Designing a minibinder against a PaREP1 domain containing protein

The most distinctive residue of this site is a tyrosine on a target helix, with an arginine just before it, a histidine just after, and a second tyrosine-histidine pair one turn further on. The target is a PaREP1 domain containing protein from Pyrobaculum, and the chain shown may be only one of its domains. The binder is a 68-residue minibinder with three helices. Nothing here was tested at the bench: the structures, and every effect on binding, are a model's predictions.

Target sequence: MDIVGILRRGDPREIREALAEVHRQKSFSLADSEYFREELKNAARYHAYHIALMSVILPEVEVDEDSVTGLDYRLAKAFKEAAQRCQGLSIAVEDEFFKMVVEELDALLRSLCAQPSVNSV
Starting design: MSDEEKIAELIKELEKLYGSGGGPEEIIKILEEILEYAERMKSPEIREKFIIAIKPYIKFQKEFAKKR

The predicted pose of the binder on its target:
């Protein structure tokens, strides 16, 4: 497994699979290092922004559900419902990378719900 | 082709780049094209939701490109 290459590519699906393998082996991994923490946070934010965009797009346009993973689709629907009610996400995930994604989605929800439509970001 | 159909095609292209780990400039171009079509949507509420979701994504990708 090329963990350095995976983290540098920043693809959340590859990172999710790599982290799952690390946890399956019950090893202290490079993924826990401070060096990889920044790449993991960036990948989680990337995926969270993508899911937030999908949550807005899926109800309004016809996109093949097979174009997204089942978990991503569930997260997009959960994010839409949470945003409509300004509540935290009510979905449980076991995958460590997707827990980081949920944290980023909750931060985005707080920004969207706590502030008027300020587009300084 | 309708604006909605064009957005759907752009989403498919975005999904392909999403797995590459590279090309933030290409991702930004696609996101800006989606934004352009979204700004033409008739419903102000839907238009605002799309803009609010897209603009931070574009900003993130621009920052990501600077780090490379």
């Amino acid at each position: 497994m090329d963990i350095v290459g995976i983290l540098r590519r920043g693809d959340p699906r590859e990172i999710r699979e790599a982290l799952a393998e690390v946890h399956r082996q019950k090893s202290f991994s490079l993924a826990d290092s401070e060096y990889f923490r920044e790449e993991l946070k960036n990948a989680a934010r990337y995926h969270a922004y993508h899911i937030a965009l999908m949550s807005v797009i899926l109800p309004e346009v016809e996109v093949d559900e097979d174009s997204v993973t089942g978990l991503d689709y569930r997260l997009a629907k959960a994010f839409k419902e949470a945003a409509q009610r300004c509540q935290g996400l009510s979905i449980a995930v076991e995958d460590e990378f997707f827990k980081m994604v949920v944290e980023e989605l909750d931060a985005l929800l707080r920004s969207l719900c706590a502030q008027p439509s300020v587009n300084s970001v | 082709m309708s604006d909605e159909e064009k957005i759907a095609e752009l989403i498919k292209e975005l999904e392909k780049l999403y797995g590459s780990g590279g090309g933030p400039e290409e991702i930004i171009k696609i996101l800006e094209e989606i934004l352009e079509y979204a700004e033409r949507m008739k419903s102000p509420e839907i238009r605002e939701k799309f803009i609010i979701a897209i603009k931070p994504y574009i900003k993130f990708q621009k920052e990501f490109a600077k780090k490379r």

The tyrosine is Tyr46 of the target, and its neighbors are Arg45, His47, Tyr49 and His50. Nearby, target residues Leu53, Met54, Val56 and Ile57 form a nonpolar stretch. Helices 1 and 3 of the binder cover most of this surface. The starting design is the first current lead, and each design below is compared with the current lead of its moment.

1. Helix 1 of the binder carries Tyr18, which lies on the target's Tyr46, His47 and His50 and hydrogen-bonds to His47. On helix 3, binder Ile52 touches target Leu112 and binder Ala53 touches target Leu53. What happens with the mutations Tyr18 to Leu, Ile52 to Val and Ala53 to Glu? Prediction: this design is predicted to bind far worse, and the current lead stays. The model finds no reliable placement for it, so its new contacts are unknown. One likely problem is Glu53, which would bring a negative charge to the nonpolar target Leu53.

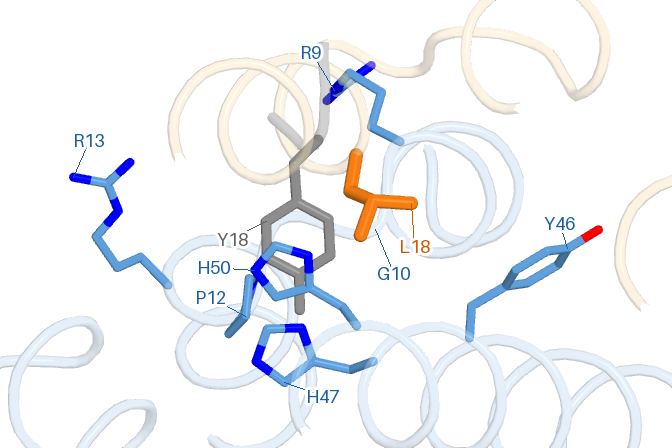
Close-up of Tyr18 to Leu, with the old side chain gray, the new one orange and target residues including Tyr46, His47 and His50 blue. Only one of the repeated predictions is pictured each time, with dashes for its possible hydrogen bonds; only those that persist from model to model count as bonds in the text.

2. Binder Ile46, at the start of helix 3, rests on target Glu60. Glu4 on helix 1 and Gln61 on helix 3 make only marginal contact, Glu4 with target Glu60 and Val61, Gln61 with target Tyr46. How does the design fare with Glu4 to Asp, Ile46 to Phe and Gln61 to Arg? Prediction: the combination is computed to be highly unfavorable, and the current lead is kept. Again the pose cannot be trusted. Phe46 is bulkier than isoleucine and may not fit, but the contacts do not show which mutation does the harm.

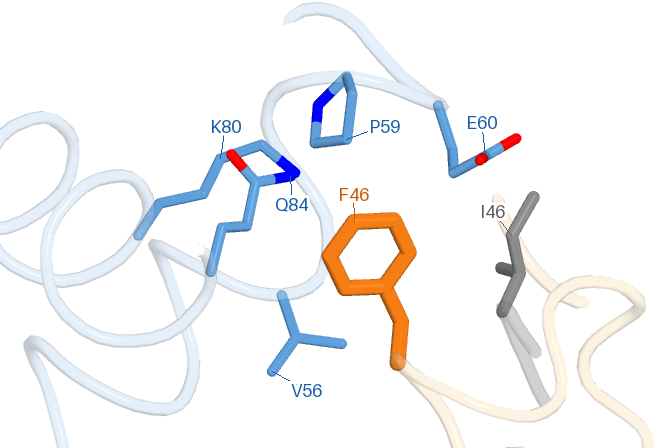
Close-up of Ile46 to Phe, with target residues including Val56, Pro59 and Glu60.

3. Binder Phe50 packs against target Val56, Ile57 and Glu60, while binder Phe60 covers target Arg45, Tyr46 and Tyr49. Ile7 on helix 1 sits on target Val61. What is the effect of Ile7 to Met, Tyr18 to Trp, Phe50 to Leu and Phe60 to Tyr? Prediction: the four together rank far worse, and none is carried forward. No dependable pose emerges. Leu50 is smaller than phenylalanine and probably fills the space beside Val56 and Ile57 less well, though three other mutations share the result.

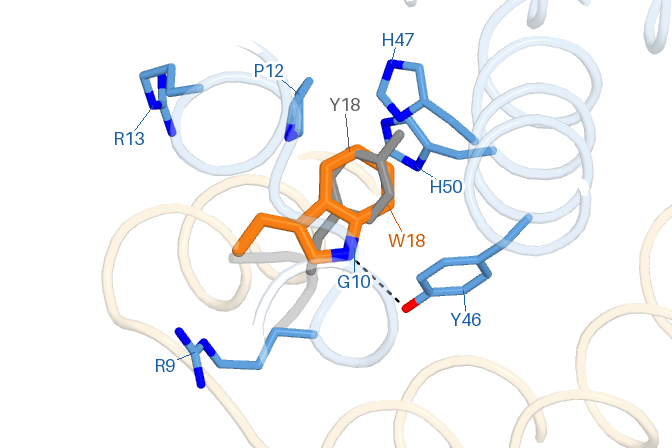
Close-up of Tyr18 to Trp, with target residues including Arg9, Tyr46, His47 and His50.

4. Binder Tyr57 lies among target Tyr46, Tyr49, His50 and Leu53 and hydrogen-bonds to His50. Ile11 on helix 1 packs on target Met54, Ile57 and Val63, and Ile54 on helix 3 packs on target Leu53. Can the site accept Ile11 to Met, Ile54 to Val and Tyr57 to Glu? Prediction: the set is predicted to be severely damaging, so the current lead does not change. The model cannot place this design with confidence. The likeliest reason is Glu57, which swaps an aromatic ring for a charged chain in a largely aromatic and nonpolar pocket.

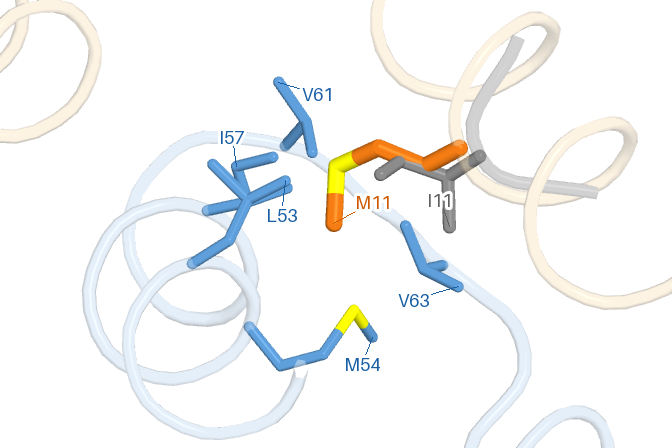
Close-up of Ile11 to Met, with the variant laid onto the earlier design's pose and target residues Leu53, Met54, Ile57, Val61 and Val63 shown.

5. Binder Ala8, on helix 1, only grazes target Glu62 and Val63, and Arg68, at the end of the chain, only grazes target Arg8. What follows from Ala8 to Pro, Ile52 to Val, Ala53 to Ile and Arg68 to Tyr? Prediction: this design ranks worse, and the current lead remains. There are local gains: Ile53 reaches target Ala52 as well as Leu53, and Tyr68 hydrogen-bonds to target Arg8 and Glu39. Val52 keeps its hold on Leu112. Helix 1 pays, however, as Ile7 loses Val61, Ile11 loses Val63 and Leu14 loses His50. Proline fits poorly within a helix, which may be why.

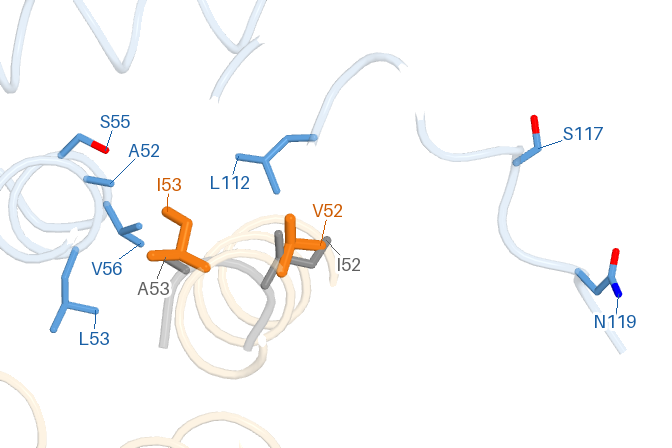
Close-up of Ala53 to Ile and Ile52 to Val, with target residues including Ala52, Leu53, Val56 and Leu112.

6. Binder Pro56 sits against target Tyr49. Gly21, in the loop after helix 1, comes near target Arg8 and Arg9, and Leu31 on helix 2 comes near target Leu53. What do Gly21 to Tyr, Leu31 to Phe and Pro56 to Met do together? Prediction: they are computed to be strongly unfavorable, and the current lead stands. The new pose is too uncertain to read, and the old contacts do not explain so large a drop.

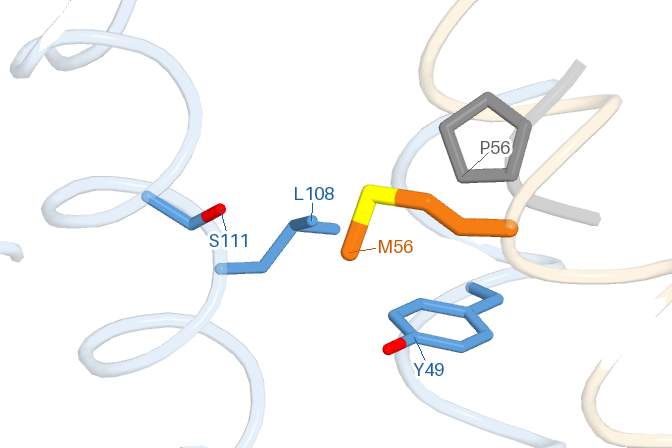
Close-up of Pro56 to Met, with target residues Tyr49, Leu108 and Ser111.

7. Four positions on helix 3 change: Ile46 to Leu, Tyr57 to Phe, Phe60 to Asp and Phe64 to Ile. Of these, Phe64 starts with no steady target contact. How does the design compare? Prediction: it is predicted to bind far better and becomes the current lead, with all four mutations carried forward. Phe57 gives up the hydrogen bond to His50 but still packs on target Tyr46, Tyr49 and His50. Asp60 forms a salt bridge with target Arg45, and Ile64 reaches target Asn42. The whole pose shifts, and Ile11 and Leu14 gain backbone hydrogen bonds to His50 and Tyr46. The opposite charges of Asp60 and Arg45 plausibly help, but the four mutations are not separated.

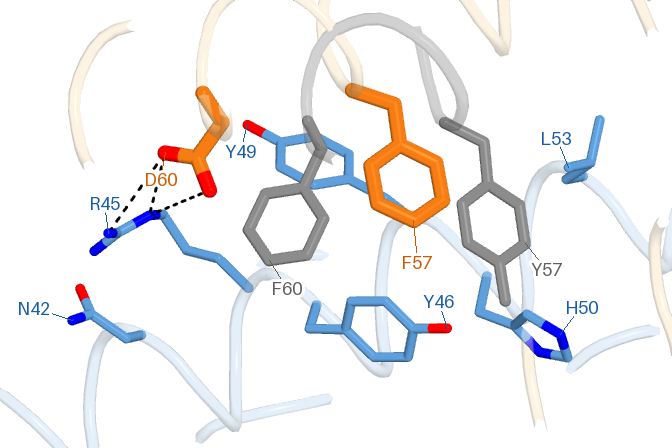
Close-up of Tyr57 to Phe and Phe60 to Asp, with target residues including Arg45, Tyr46, Tyr49 and His50.

8. In the current lead, Ile11 packs on target His50, Leu53 and Ile57, while Glu45 on helix 3 has no steady contact. What is the result of Ile11 to Met, Glu45 to Ala, Asp60 to Asn and Ile64 to Leu? Prediction: the design ranks far worse, and the current lead is retained. Its pose is not reliable. Asn60 is neutral, so it cannot keep the salt bridge with Arg45. That may contribute, though the other mutations cannot be excluded.

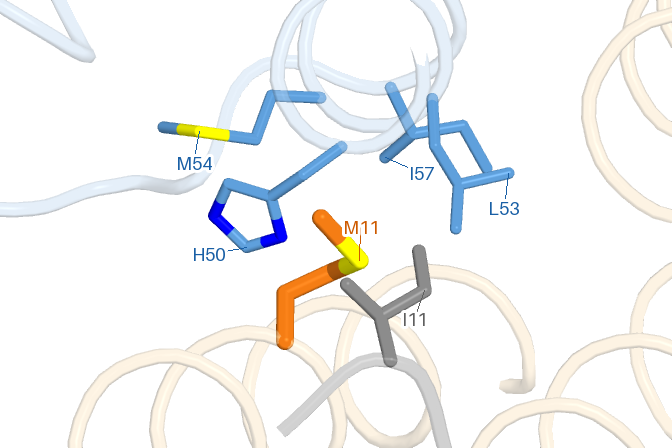
Close-up of Ile11 to Met, with target residues His50, Leu53, Met54 and Ile57.

9. After the shift in pose, the backbones of Tyr18 and Gly21 both hydrogen-bond to target Arg8, and Tyr18 also packs on Arg8 and Tyr46. Does the site accept Tyr18 to Phe, Gly21 to Ala and Gln61 to Thr? Prediction: the trio is predicted to be highly damaging, and nothing changes in the current lead. No trustworthy pose is available. The size of the loss is unexplained, since the hydrogen bonds to Arg8 come from the backbone and not from the side chains that were replaced.

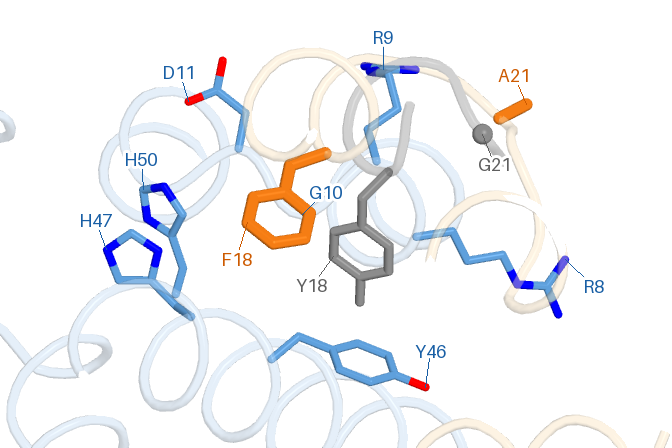
Close-up of Tyr18 to Phe and Gly21 to Ala, with target residues including Arg8, Arg9 and Tyr46.

10. Gly22, in the same loop, also offers a backbone hydrogen bond to target Arg8. How does the design rank with Gly22 to Ala, Phe50 to Ile and Asp60 to Phe? Prediction: it ranks worse, so the current lead holds. Phe60 touches more of the target than Asp60 did, reaching Asn42, Arg45, Tyr46 and Tyr49, but the salt bridge is gone. Ile50 lets go of target Leu53, and Ala22 loses its contact with Arg8. The lost charge pairing at Arg45 may outweigh the added packing.

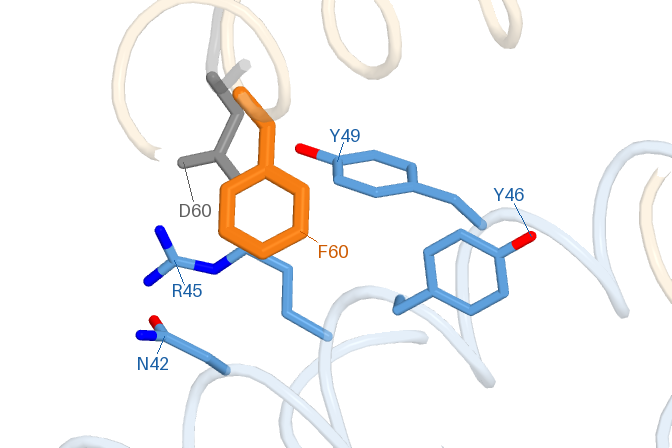
Close-up of Asp60 to Phe, with target residues Asn42, Arg45, Tyr46 and Tyr49.

11. Two helix 1 positions and one on helix 3 change: Ala8 to Leu, Leu14 to Met and Ala53 to Ile. At this stage Ala8 only skims target Ile57. What is the outcome? Prediction: the design is predicted to bind better and becomes the current lead, with all three mutations kept. Leu8 packs on target Met54 and Ile57, and Ile53 covers Ala52 as well as Leu53. Met14 holds its surroundings more loosely than Leu14 did, and Ile11 loses its backbone hydrogen bond to His50 while gaining Met54. The larger nonpolar side chains at 8 and 53 suit this nonpolar surface, which probably helps.

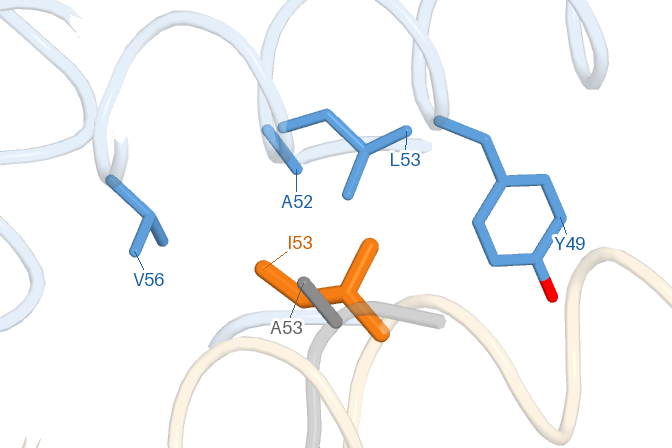
Close-up of Ala53 to Ile, with target residues Tyr49, Ala52, Leu53 and Val56.

12. Phe57 now packs on target Tyr46, Tyr49 and Leu53. What becomes of the design with Ile11 to Met, Met14 to Tyr, Pro56 to Phe and Phe57 to Val? Prediction: the combination is computed to be far less favorable, and the current lead stays in place. Met11 keeps all the contacts of Ile11, Tyr14 packs on target Tyr46 and His50, and Phe56 adds Leu108 and Ser111. Val57, however, keeps only Tyr49, and the pose shifts. Valine is small and has no ring, a plausible weakness beside Tyr46.

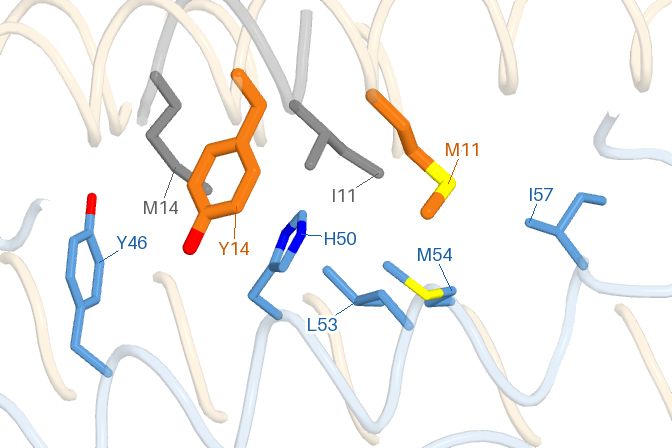
Close-up of Ile11 to Met and Met14 to Tyr, with target residues Tyr46, His50, Leu53, Met54 and Ile57.

13. What do Tyr18 to Arg, Leu31 to Met and Phe50 to Glu do to the interface? Prediction: this design ranks worse, and the current lead is unchanged. Arg18 hydrogen-bonds to the backbone of target Arg8 and packs on Arg8, Arg9 and Tyr46, so contact is not what it lacks. Glu50 loses target Ile57, Gly22 loses its hydrogen bond to Arg8, and Asp60 no longer packs on Tyr49. Placing one more positive charge beside Arg8 and Arg9 may be part of the cost.

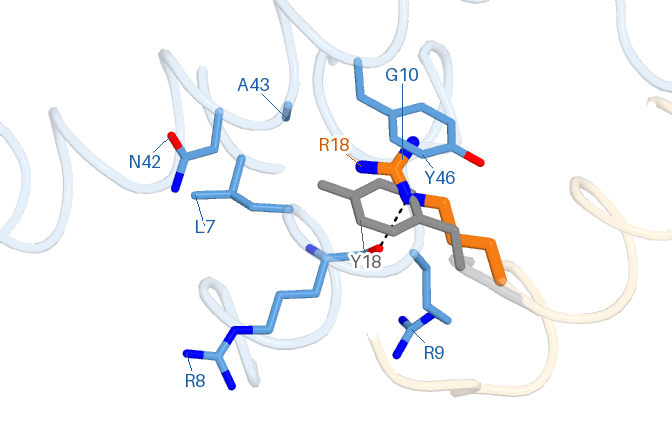
Close-up of Tyr18 to Arg, with target residues including Arg8, Arg9 and Tyr46.

14. How well are Leu31 to Asp, Phe57 to Met and Asp60 to Asn tolerated? Prediction: poorly, as the design is predicted to bind far worse, and the current lead is kept. Asn60 still hydrogen-bonds to target Arg45, but without a charge the salt bridge disappears, which is a likely contributor. Met57 keeps Tyr46 and Tyr49 but drops Leu53. Elsewhere, Tyr18 loses its contacts with Arg8, and Leu8 loses Met54.

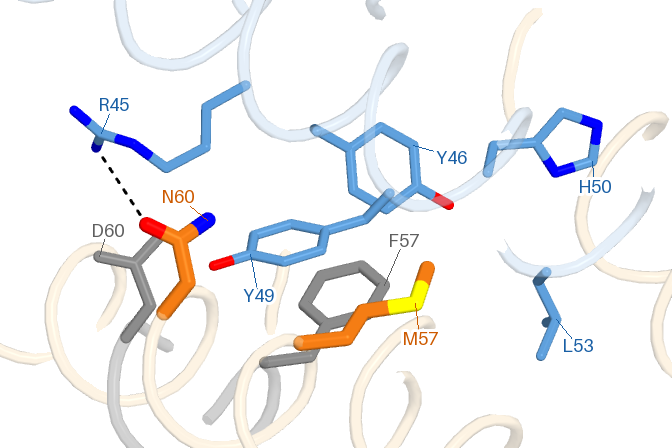
Close-up of Phe57 to Met and Asp60 to Asn, with target residues including Arg45, Tyr46, Tyr49 and Leu53.

15. What follows from Tyr18 to Met, Gly22 to Tyr and Ile64 to Thr? Prediction: the set is predicted to be strongly damaging, and the current lead survives intact. Met18 still packs on target Tyr46 but loses Arg8, Tyr22 has no steady contact, and Thr64 gives up Asn42 for a faint touch on Arg45. A new salt bridge between binder Arg68 and target Glu39 does not compensate. A bulky side chain in place of Gly22 may keep the loop from approaching Arg8.

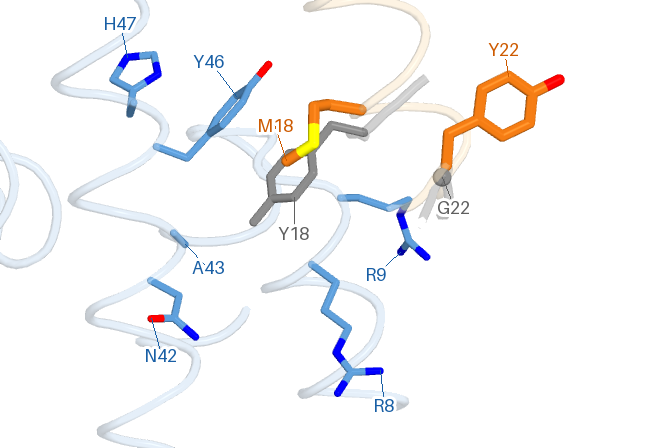
Close-up of Tyr18 to Met and Gly22 to Tyr, with target residues including Arg8, Arg9 and Tyr46.

16. In the current lead, Glu15 packs on target His50 but lies close to target Asp72, a like charge. What is the effect of Leu8 to Tyr, Glu15 to Asp and Glu45 to Asp? Prediction: the design ranks better and becomes the current lead, with all three mutations adopted. Tyr8 keeps target Met54 and Ile57, adds Leu58 and Val61, and hydrogen-bonds to Ser67 and to the backbone of Asp64. Asp15 hydrogen-bonds to Tyr46, and its clash of charge with Asp72 is no longer seen. Residue 45 has no steady contact before or after. Tyrosine offers both a ring and a polar hydroxyl, which plausibly suits this mixed surface.

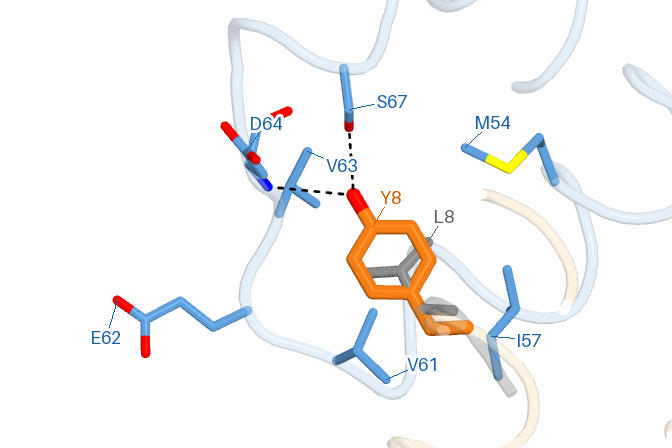
Close-up of Leu8 to Tyr, with target residues including Met54, Ile57, Val61, Asp64 and Ser67.

The last design is the best overall, and it is predicted to bind far better than the starting design.

Final design: MSDEEKIYELIKEMDKLYGSGGGPEEIIKILEEILEYAERMKSPDLREKFIIIIKPFIKDQKEIAKKR

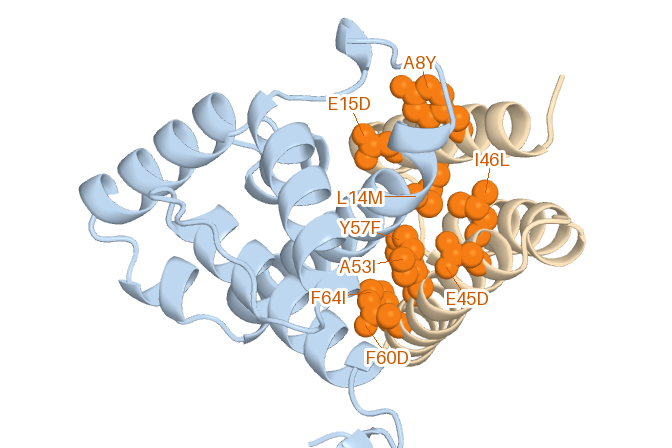
The whole final complex, with the target pale blue, the binder pale orange and the side chains that differ from the start as orange spheres.

What this target wants from a binder

Most designs changed several residues at once, so these lessons are what the predictions favor, not proven rules.

Beside target Arg45, they favor a negative charge. Asp60 arrives with the largest gain, and every later design that replaces it, with Asn or Phe, ranks lower. Near target Tyr46 and Tyr49, position 57 favors an aromatic residue: Phe is in the best design, while Glu, Val and Met appear only in designs that rank worse.

Against target Leu53, Val56 and Ile57, the predictions favor Phe at 50 and Ile at 11. Ile53 adds contact, but it appears in one weaker design as well as in the improved ones, so it does not suffice alone. Position 8 favors a large side chain that packs on Met54 and Ile57, and Tyr adds hydrogen bonds near Ser67. Proline there coincides with a loss.

Near target Arg8, Tyr18 and Gly22 are best left alone, since every design that changes either ranks lower, though always alongside other mutations. What to avoid, then, is a charge facing the nonpolar stretch, a neutral residue facing Arg45, and bulk in the loop near Arg8. One blemish remains in the best design: binder Glu4 sits close to target Glu60, a like charge.